The target is an OmpA family protein from Burkholderia cenocepacia.

Target sequence: MMATVGRTIAASVPGAYVQVVGYTDNVPAGAISRGNNQAPSKARAREVARIFAAAGVPMQNISATGQGDADPLADNGTAPGRSRNRRVEVTVSN

Starting antibody Fv, numbered sequentially along each chain: VH: QVQLQQSGPELVKPGVSVKISCKASGYTLENHMMYWVKQRPGQGLEWIGWIFALLEATKYNEKFKGKATLTADTSSSTASMQLSSLTSEDSAVYFCARNHFRSLDYWGQGTSVTVSS VL: DIVLTQSPASLAVSLGQRATISCRASESLLYGRNNELNWYQQKPGQPPKLLIYRASTLQSGIPARFSGSGSRTDFTLTINPVEADDVATYYCQQNDEDPVTFGSGTKLEIK

Predicted complex (target, then binder):
Amino acid sequence: MMATVGRTIAASVPGAYVQVVGYTDNVPAGAISRGNNQAPSKARAREVARIFAAAGVPMQNISATGQGDADPLADNGTAPGRSRNRRVEVTVSN
Amino acid sequence: QVQLQQSGPELVKPGVSVKISCKASGYTLENHMMYWVKQRPGQGLEWIGWIFALLEATKYNEKFKGKATLTADTSSSTASMQLSSLTSEDSAVYFCARNHFRSLDYWGQGTSVTVSS
Amino acid sequence: DIVLTQSPASLAVSLGQRATISCRASESLLYGRNNELNWYQQKPGQPPKLLIYRASTLQSGIPARFSGSGSRTDFTLTINPVEADDVATYYCQQNDEDPVTFGSGTKLEIK
């Protein structure tokens, strides 16, 4: 759960910069055709950023963005691949 | 390239309100906290507050609570500050500035507010 | 509130020489591994421009003749060599804790 990750960041690497990037698979919100997935990916990043802030990561140290269906990790043609692409990537740097 | 374009100078009477806008381009406004800073000649720089639109969070310097109200409209990429009940003490140049990990890496050009008696 | 005391209030330096500006904080600015002290340059009619963040890290696009040093409460901005384009007021700023505060500024002139 991301709350534990947030607490670990706040306790173990105070002052670290935290970048949160949300992604989607290639299925648009509402699931009819391909389109812009910025809103779902932003919502995913926002939720993780809120969890980190509540866990003690200072908001001044958080950057959060959505990249839509960019940079797929797996084949969007399959359900398992799409599940892997629906993700949040977190970068912690000192 | 990142730019913050502020609204033009304001000459106003005491007791009214003014709204200063700060339009962001070259990045997504809600992804970074936006600071607001006041500068009076001889008084240096003062932090007014910040807004983090993605998280729907604001924070104000106690000196400016009740004076300043910060908002953001992500659809127009515009952060705004409203100053209420203006007095001569509010005459200053006001800046918006983007936060990037606790430093202010891009600033608007400033908006001069003059409160005439 | 963290008070930042800059010295001197103004200085005049010959072209090609070294300028040294001091900023002293009323409390340590160390947060984790980093001192949350920034330096800005401001020319008349312009917004401040970020030069140095985290006490000693040069902002992208800033000439290497600007450098920052110090830790905890005592910080220094060094300009070496001073060029004509450096005529400005310099501010330190802490972002370790709210309220964010700025030093009173140091005006640099060429003599």

Every structure and effect described here comes from computational prediction, and none has been measured.

VH E56→W is predicted to weaken binding. This CDR-H2 position has no stable contact with the target as either glutamate or tryptophan, so the contacts do not explain the loss. The starting design remains the template, the best design so far and the one on which the next mutant is built.

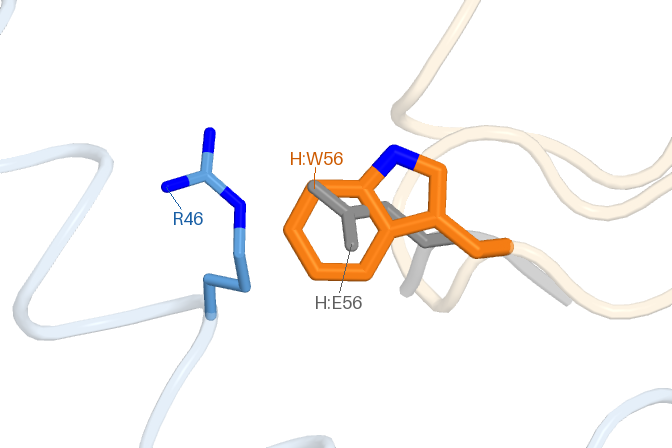
VH E56→W is shown with target R46, with the old side chain in gray, the new one in orange and the target in blue. Only one of the repeated predictions is pictured each time, with dashes for its possible hydrogen bonds; a bond that most other predictions lack is treated as absent in the text.

The VH F101→N substitution is roughly neutral with respect to modelled affinity. In CDR-H3, the phenylalanine rests against target Y17. Asparagine keeps that contact and adds a hydrogen bond to Y17 through its own backbone, which may make up for the missing ring. The template keeps F101.

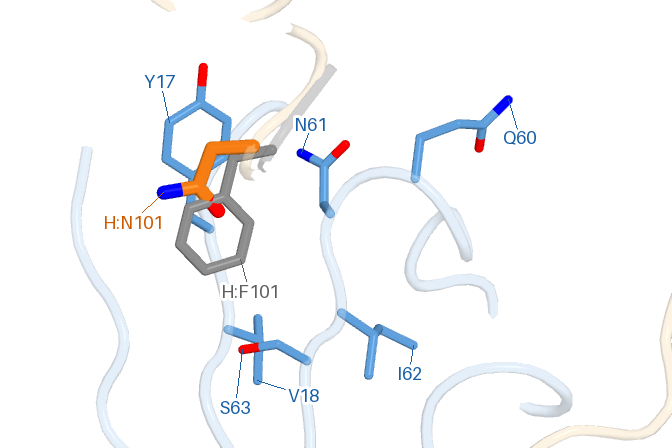
VH F101→N is shown with target Y17, V18 and Q60 through S63.

On this prediction, VH N31→D would make binding stronger. The CDR-H1 asparagine lies against target A64 and T65 and hydrogen-bonds to T65. Aspartate keeps the T65 interactions and forms a salt bridge with target K42, although the A64 contact goes and VH F52 loses touch with target I62. The likely benefit is a negative charge placed beside the lysine with almost no change in size. This mutant becomes the template.

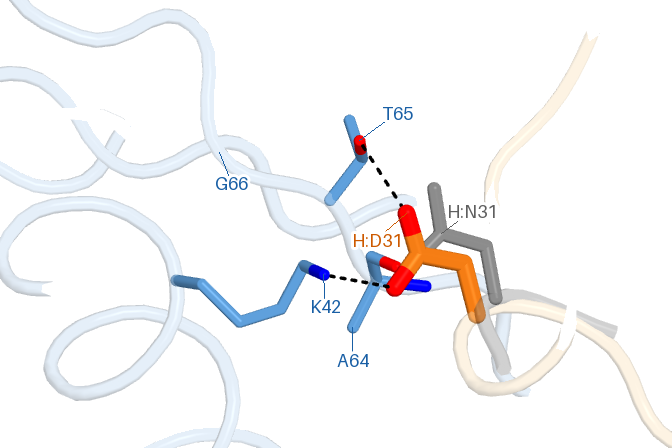
VH N31→D is shown with target K42, A64, T65 and G66.

VH M34→I with VL Y31→S is worth a look, because the pair improves predicted binding. VH position 34, in CDR-H1, makes no lasting target contact before or after. In CDR-L1, the tyrosine sits against target P14, G15 and P58, whereas serine only grazes P14 and G15. Elsewhere, VH F101 gains contact with target I62 and VL N34 with target Y17, while hydrogen bonds are lost from VH D31 to target T65 and from the VH F101 backbone to Y17. A smaller residue may let the loops settle differently around Y17, but neither mutation can be credited alone. Both enter the template.

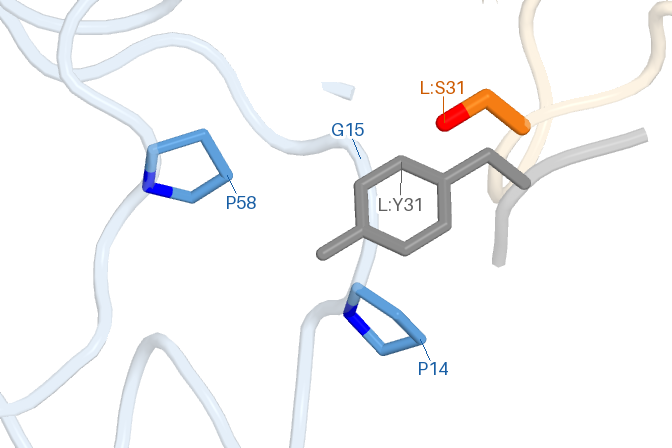
VL Y31→S is shown with target P14, G15 and P58.

The computed effect of VH E30→T with VH L55→D on binding is strongly negative. In the template, E30 of CDR-H1 forms salt bridges with target K42 and R46, and L55 of CDR-H2 lies against target A49, R50 and M59. The mutant cannot be placed reliably on the target, so its contacts are unknown. Removing the charge pairing could be costly, as could putting a carboxylate on a largely nonpolar patch. Neither mutation is kept.

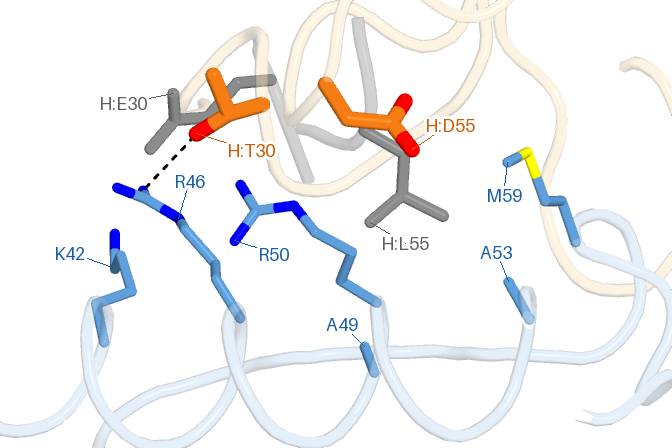
VH E30→T and VH L55→D are shown with target K42, R46, A49, R50 and M59.

VH T58→I has essentially no effect on predicted binding. Neither side chain at this CDR-H2 position engages the target consistently, so exchanging a hydroxyl for more hydrocarbon probably changes little at the interface. The template keeps T58.

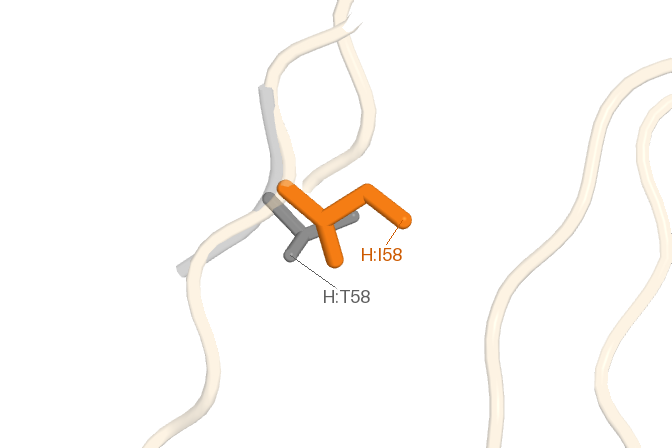
VH T58→I is shown, with no target residue close enough to draw.

The VL R33→S substitution leaves expected affinity about where it is. The CDR-L1 arginine leans on N94, the last residue of the target sequence. Serine instead hydrogen-bonds to the N94 backbone, and VL N34 gains a hydrogen bond to the backbone of target G15. These new bonds bring no net advantage, and R33 stays.

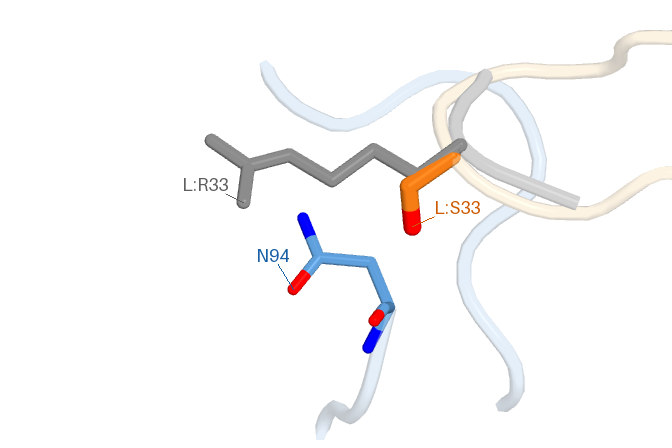
VL R33→S is shown with target N94.

On this prediction, VH M33→F with VL S31→D would make binding much weaker. The CDR-H1 methionine fits against target M59 and Q60, while the CDR-L1 serine just brushes target P14 and G15. No dependable bound arrangement emerges for the mutant. A rigid ring may not fit where flexible methionine does, or aspartate may be poorly suited to that uncharged stretch of loop, but the pair does not separate these possibilities. The template is unchanged.

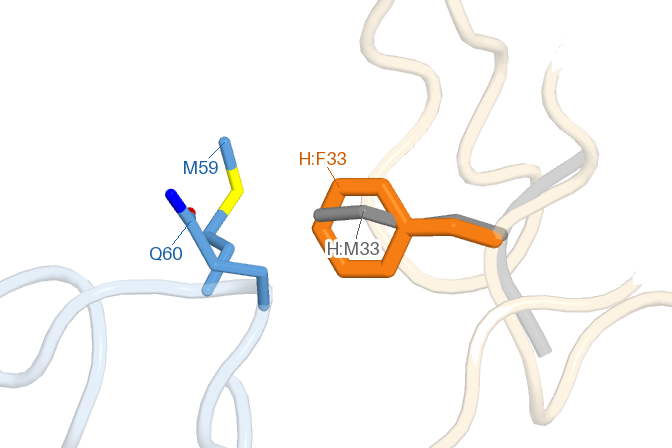
VH M33→F is shown with target M59 and Q60.

VH E56→D is worth a look, because it hardly moves modelled binding. Glutamate makes only glancing contact with target R50 in the current template, and the shorter aspartate has no regular partner, so that contact seems dispensable. Taken with the earlier tryptophan mutant, this suggests that the position tolerates another acid better than a bulky aromatic. E56 is retained.

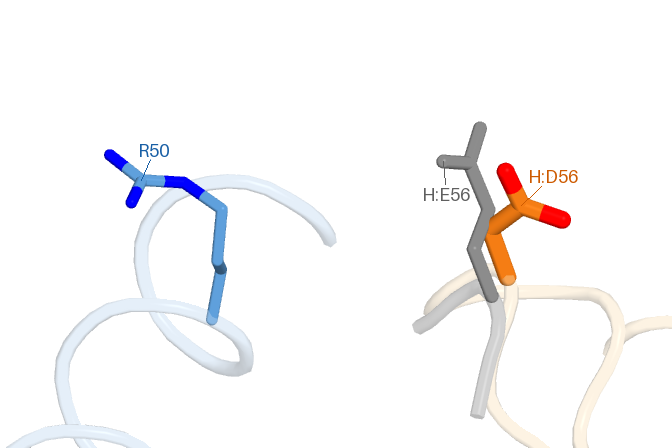
VH E56→D is shown with target R50.

The predicted effect of VL N34→M on binding is negative. The CDR-L1 asparagine sits against target Y17, whereas methionine leaves it and only skims target N94. VL R33 also loses its contact with N94. In exchange, VH F101 gains a backbone hydrogen bond to Y17 and contact with target V18, and VL R54 bonds to the backbone of target G15. These gains apparently do not replace the original CDR-L1 fit, and the template keeps N34.

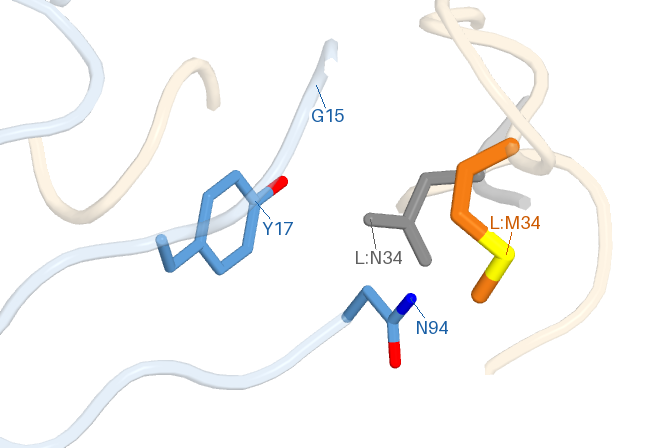
VL N34→M is shown with target G15, Y17 and N94.

VH F101→L weakens computed binding. In this template, phenylalanine spans target Y17, N61, I62 and S63, while leucine reaches only Y17 and N61. Reduced coverage of the strand carrying I62 and S63 is a plausible cause. Asparagine is tolerated here in the starting design, where the ring contacts only Y17, so the value of phenylalanine may depend on the template. F101 stays.

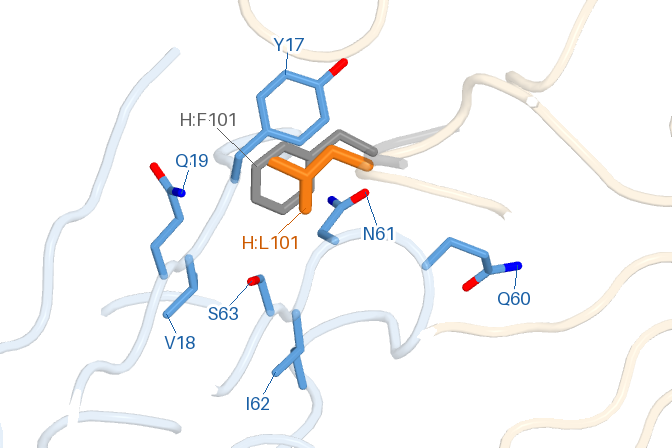
VH F101→L is shown with target Y17, N61, I62, S63 and their neighbours.

Together, the VH L54→K and VH L55→F substitutions sharply reduce predicted affinity. In CDR-H2, L54 lies along target R46, and L55 meets target A49, R50 and M59. Both replacements keep those partners, with lysine adding contact with target A64 and a hydrogen bond to its backbone, and phenylalanine adding target A53. However, VH E30 loses its salt bridge to target K42, and VL N34 trades target Y17 for a hydrogen bond to the G15 backbone. Positive charge near K42 and R46, or extra bulk against the helix, may disturb the wider fit. Neither mutation is carried forward.

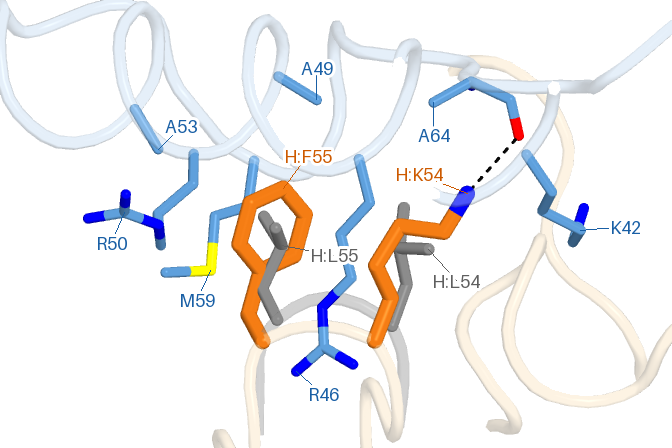
VH L54→K and VH L55→F are shown with target K42, R46, A49, R50, A53, M59 and A64.

On this prediction, VH D31→N with VH A57→S would make binding weaker. The restored asparagine touches target T65 but gives up the salt bridge to K42. In CDR-H2, serine contacts target M59 as alanine does. Further away, VL N34 gains a hydrogen bond to the target G15 backbone and VL R33 loses target N94. The result agrees with the earlier benefit of aspartate alone, although a hydroxyl beside M59 may also contribute. The template keeps D31 and A57.

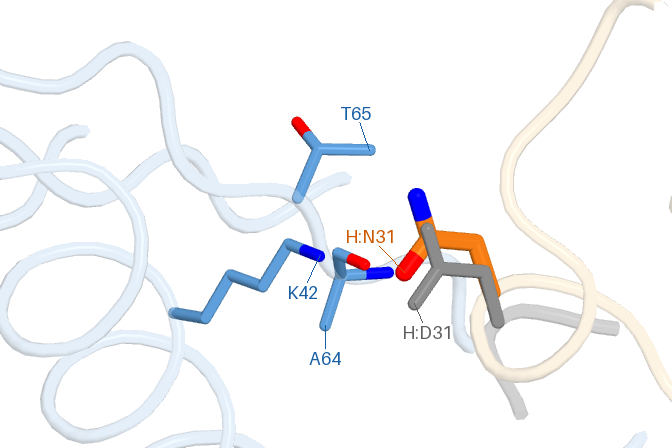
VH D31→N is shown with target K42, A64 and T65.

VL R33→L is worth a look, because it leaves predicted binding much the same. Leucine rests against target N94 just as arginine does. Since serine is tolerated too, this position appears to need neither a positive charge nor a long side chain. The template keeps R33.

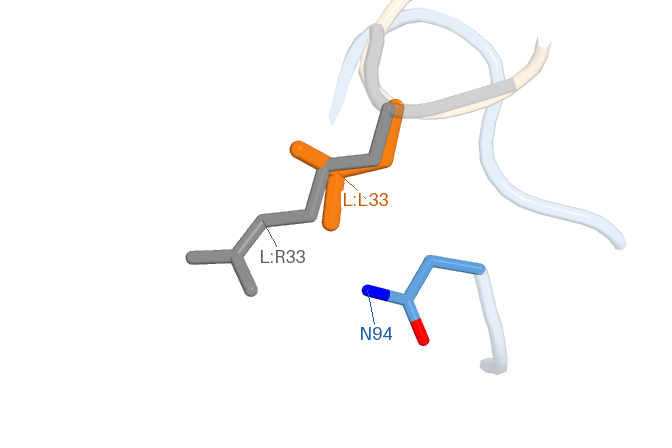
VL R33→L is shown with target N94.

The modelled effect of VL E36→Y on binding is strongly negative. The CDR-L1 glutamate hydrogen-bonds to target Y17. Tyrosine bonds to the backbone of target G15 instead, and both VL N34 and VL R54 lose contact with Y17. Glutamate probably helps organize the VL residues around the target's ring in a way that a bulky, neutral replacement cannot. E36 is retained.

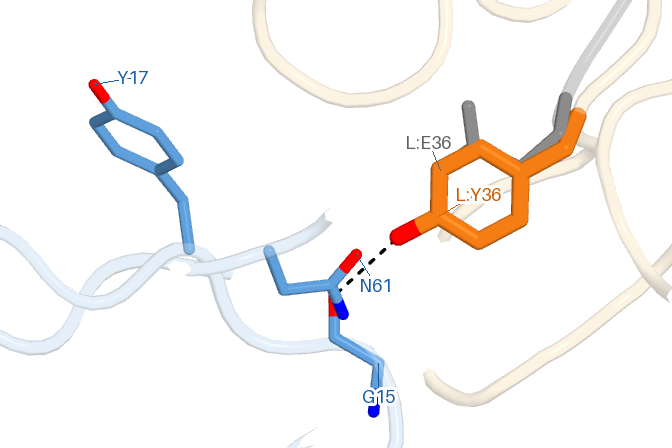
VL E36→Y is shown with target G15, Y17 and N61.

VH N99→S with VH R102→N greatly weakens predicted binding. In CDR-H3, N99 has a marginal contact with target Q60 that serine does not maintain. At position 102, asparagine preserves both the arginine's contact with Q60 and a hydrogen bond to target N61. VL N34 comes away from target Y17, but these modest changes do not readily explain so large a loss or show which mutation matters more. Neither is kept.

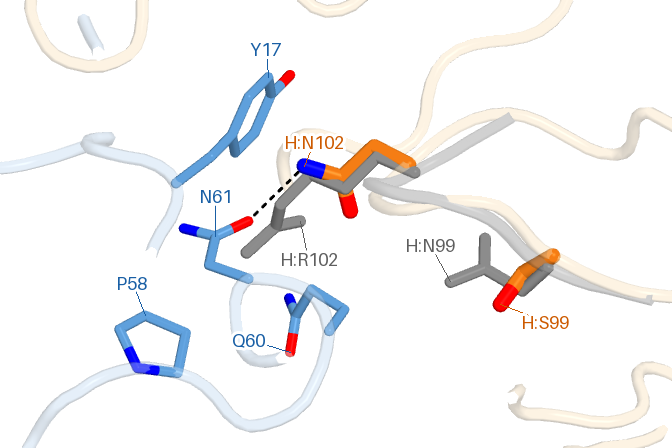
VH N99→S and VH R102→N are shown with target Y17, P58, Q60 and N61.

The VH W50→A and VL S31→Y substitutions together greatly reduce expected affinity. The CDR-H2 tryptophan lightly touches target M59 and Q60, and alanine loses both. The restored VL tyrosine lies against target G15 and P58. Elsewhere, the VH L54 backbone bonds to target R46, VH E56 forms a salt bridge with target R50, and VH K59 meets target M59. Meanwhile, VH F101 loses target I62 and VL N34 loses target Y17, the same contacts gained when VL S31 entered the template. The tyrosine may undo that arrangement, or the tryptophan may be needed to support nearby loops. The template is unchanged.

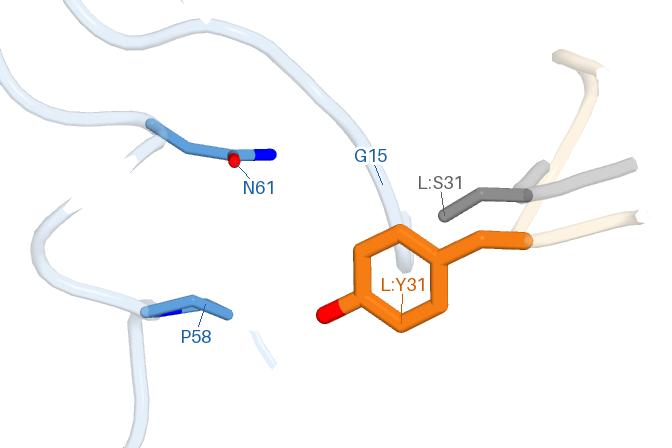
VL S31→Y is shown with target G15, P58 and N61.

On this prediction, VH L54→A would make binding weaker. Alanine still touches target R46 and gains a hydrogen bond from its backbone to target R50, but VH D31 loses its salt bridge with target K42. The leucine's bulk may help hold the geometry that this charge pair needs. L54 stays.

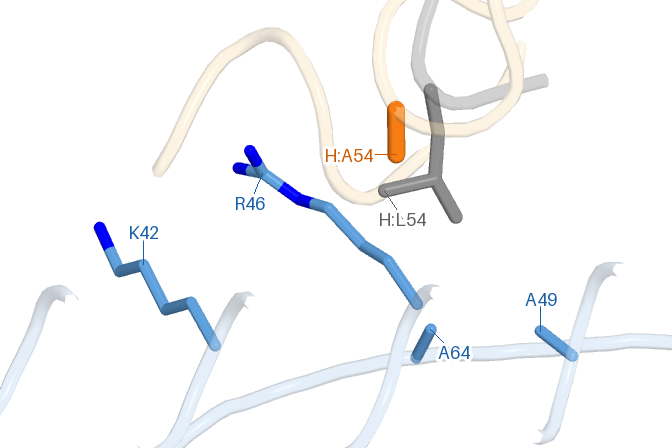
VH L54→A is shown with target K42, R46, A49 and A64.

The best design overall is the template carrying VH N31→D, VH M34→I and VL Y31→S. It is predicted to bind far better than the starting design, with moderate confidence in the modelled interface.

Final sequence: VH: QVQLQQSGPELVKPGVSVKISCKASGYTLEDHMIYWVKQRPGQGLEWIGWIFALLEATKYNEKFKGKATLTADTSSSTASMQLSSLTSEDSAVYFCARNHFRSLDYWGQGTSVTVSS VL: DIVLTQSPASLAVSLGQRATISCRASESLLSGRNNELNWYQQKPGQPPKLLIYRASTLQSGIPARFSGSGSRTDFTLTINPVEADDVATYYCQQNDEDPVTFGSGTKLEIK

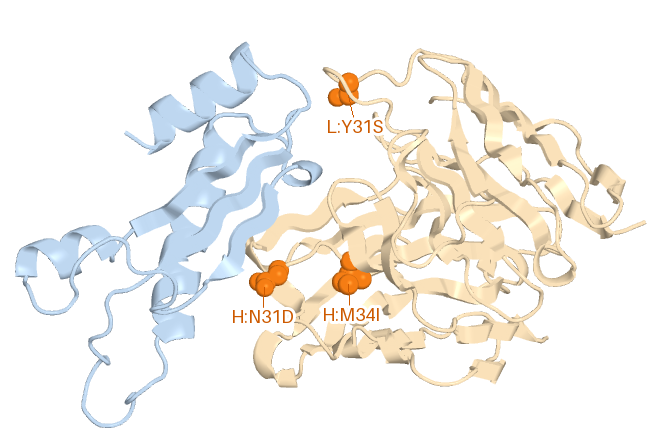
The final complex is shown with the target in pale blue, the binder in pale orange and the side chains that differ from the start as orange spheres.

Against this target, the predictions favor acidic residues at VH 30 and 31, facing the helix that carries K42 and R46. The evidence is clearest for VH D31, which helps as a single mutation. Alongside them, the predictions favor moderately sized nonpolar side chains, with VH L54 against target R46, VH L55 against target A49, R50 and M59, and VH M33 against target M59 and Q60. VH F52 and A57 complete the cover of M59.

Around target Y17, the favored arrangement has VL E36 as a hydrogen-bond partner, VL N34 and R54 beside the ring, and the aromatic VH F101 extending to target I62 and S63. Keeping VH W50, N99 and R102 near target Q60 is also favored, as is a small, neutral residue at VL 31 together with VH I34, though all of these rest on paired mutations. VL 33 and VH 58 tolerate the replacements tried.

The predictions argue against tyrosine at VL 36, methionine at VL 34, leucine at VH 101, alanine at VH 54 and tryptophan at VH 56. With less certainty, the paired mutants also warn against positive charge at VH 54, an acid at VH 55 and aromatic rings at VH 33 or 55. Overall, they favor preserving the K42 salt bridges and the contacts around Y17, since new contacts gained at their expense repeatedly accompany weaker predicted binding.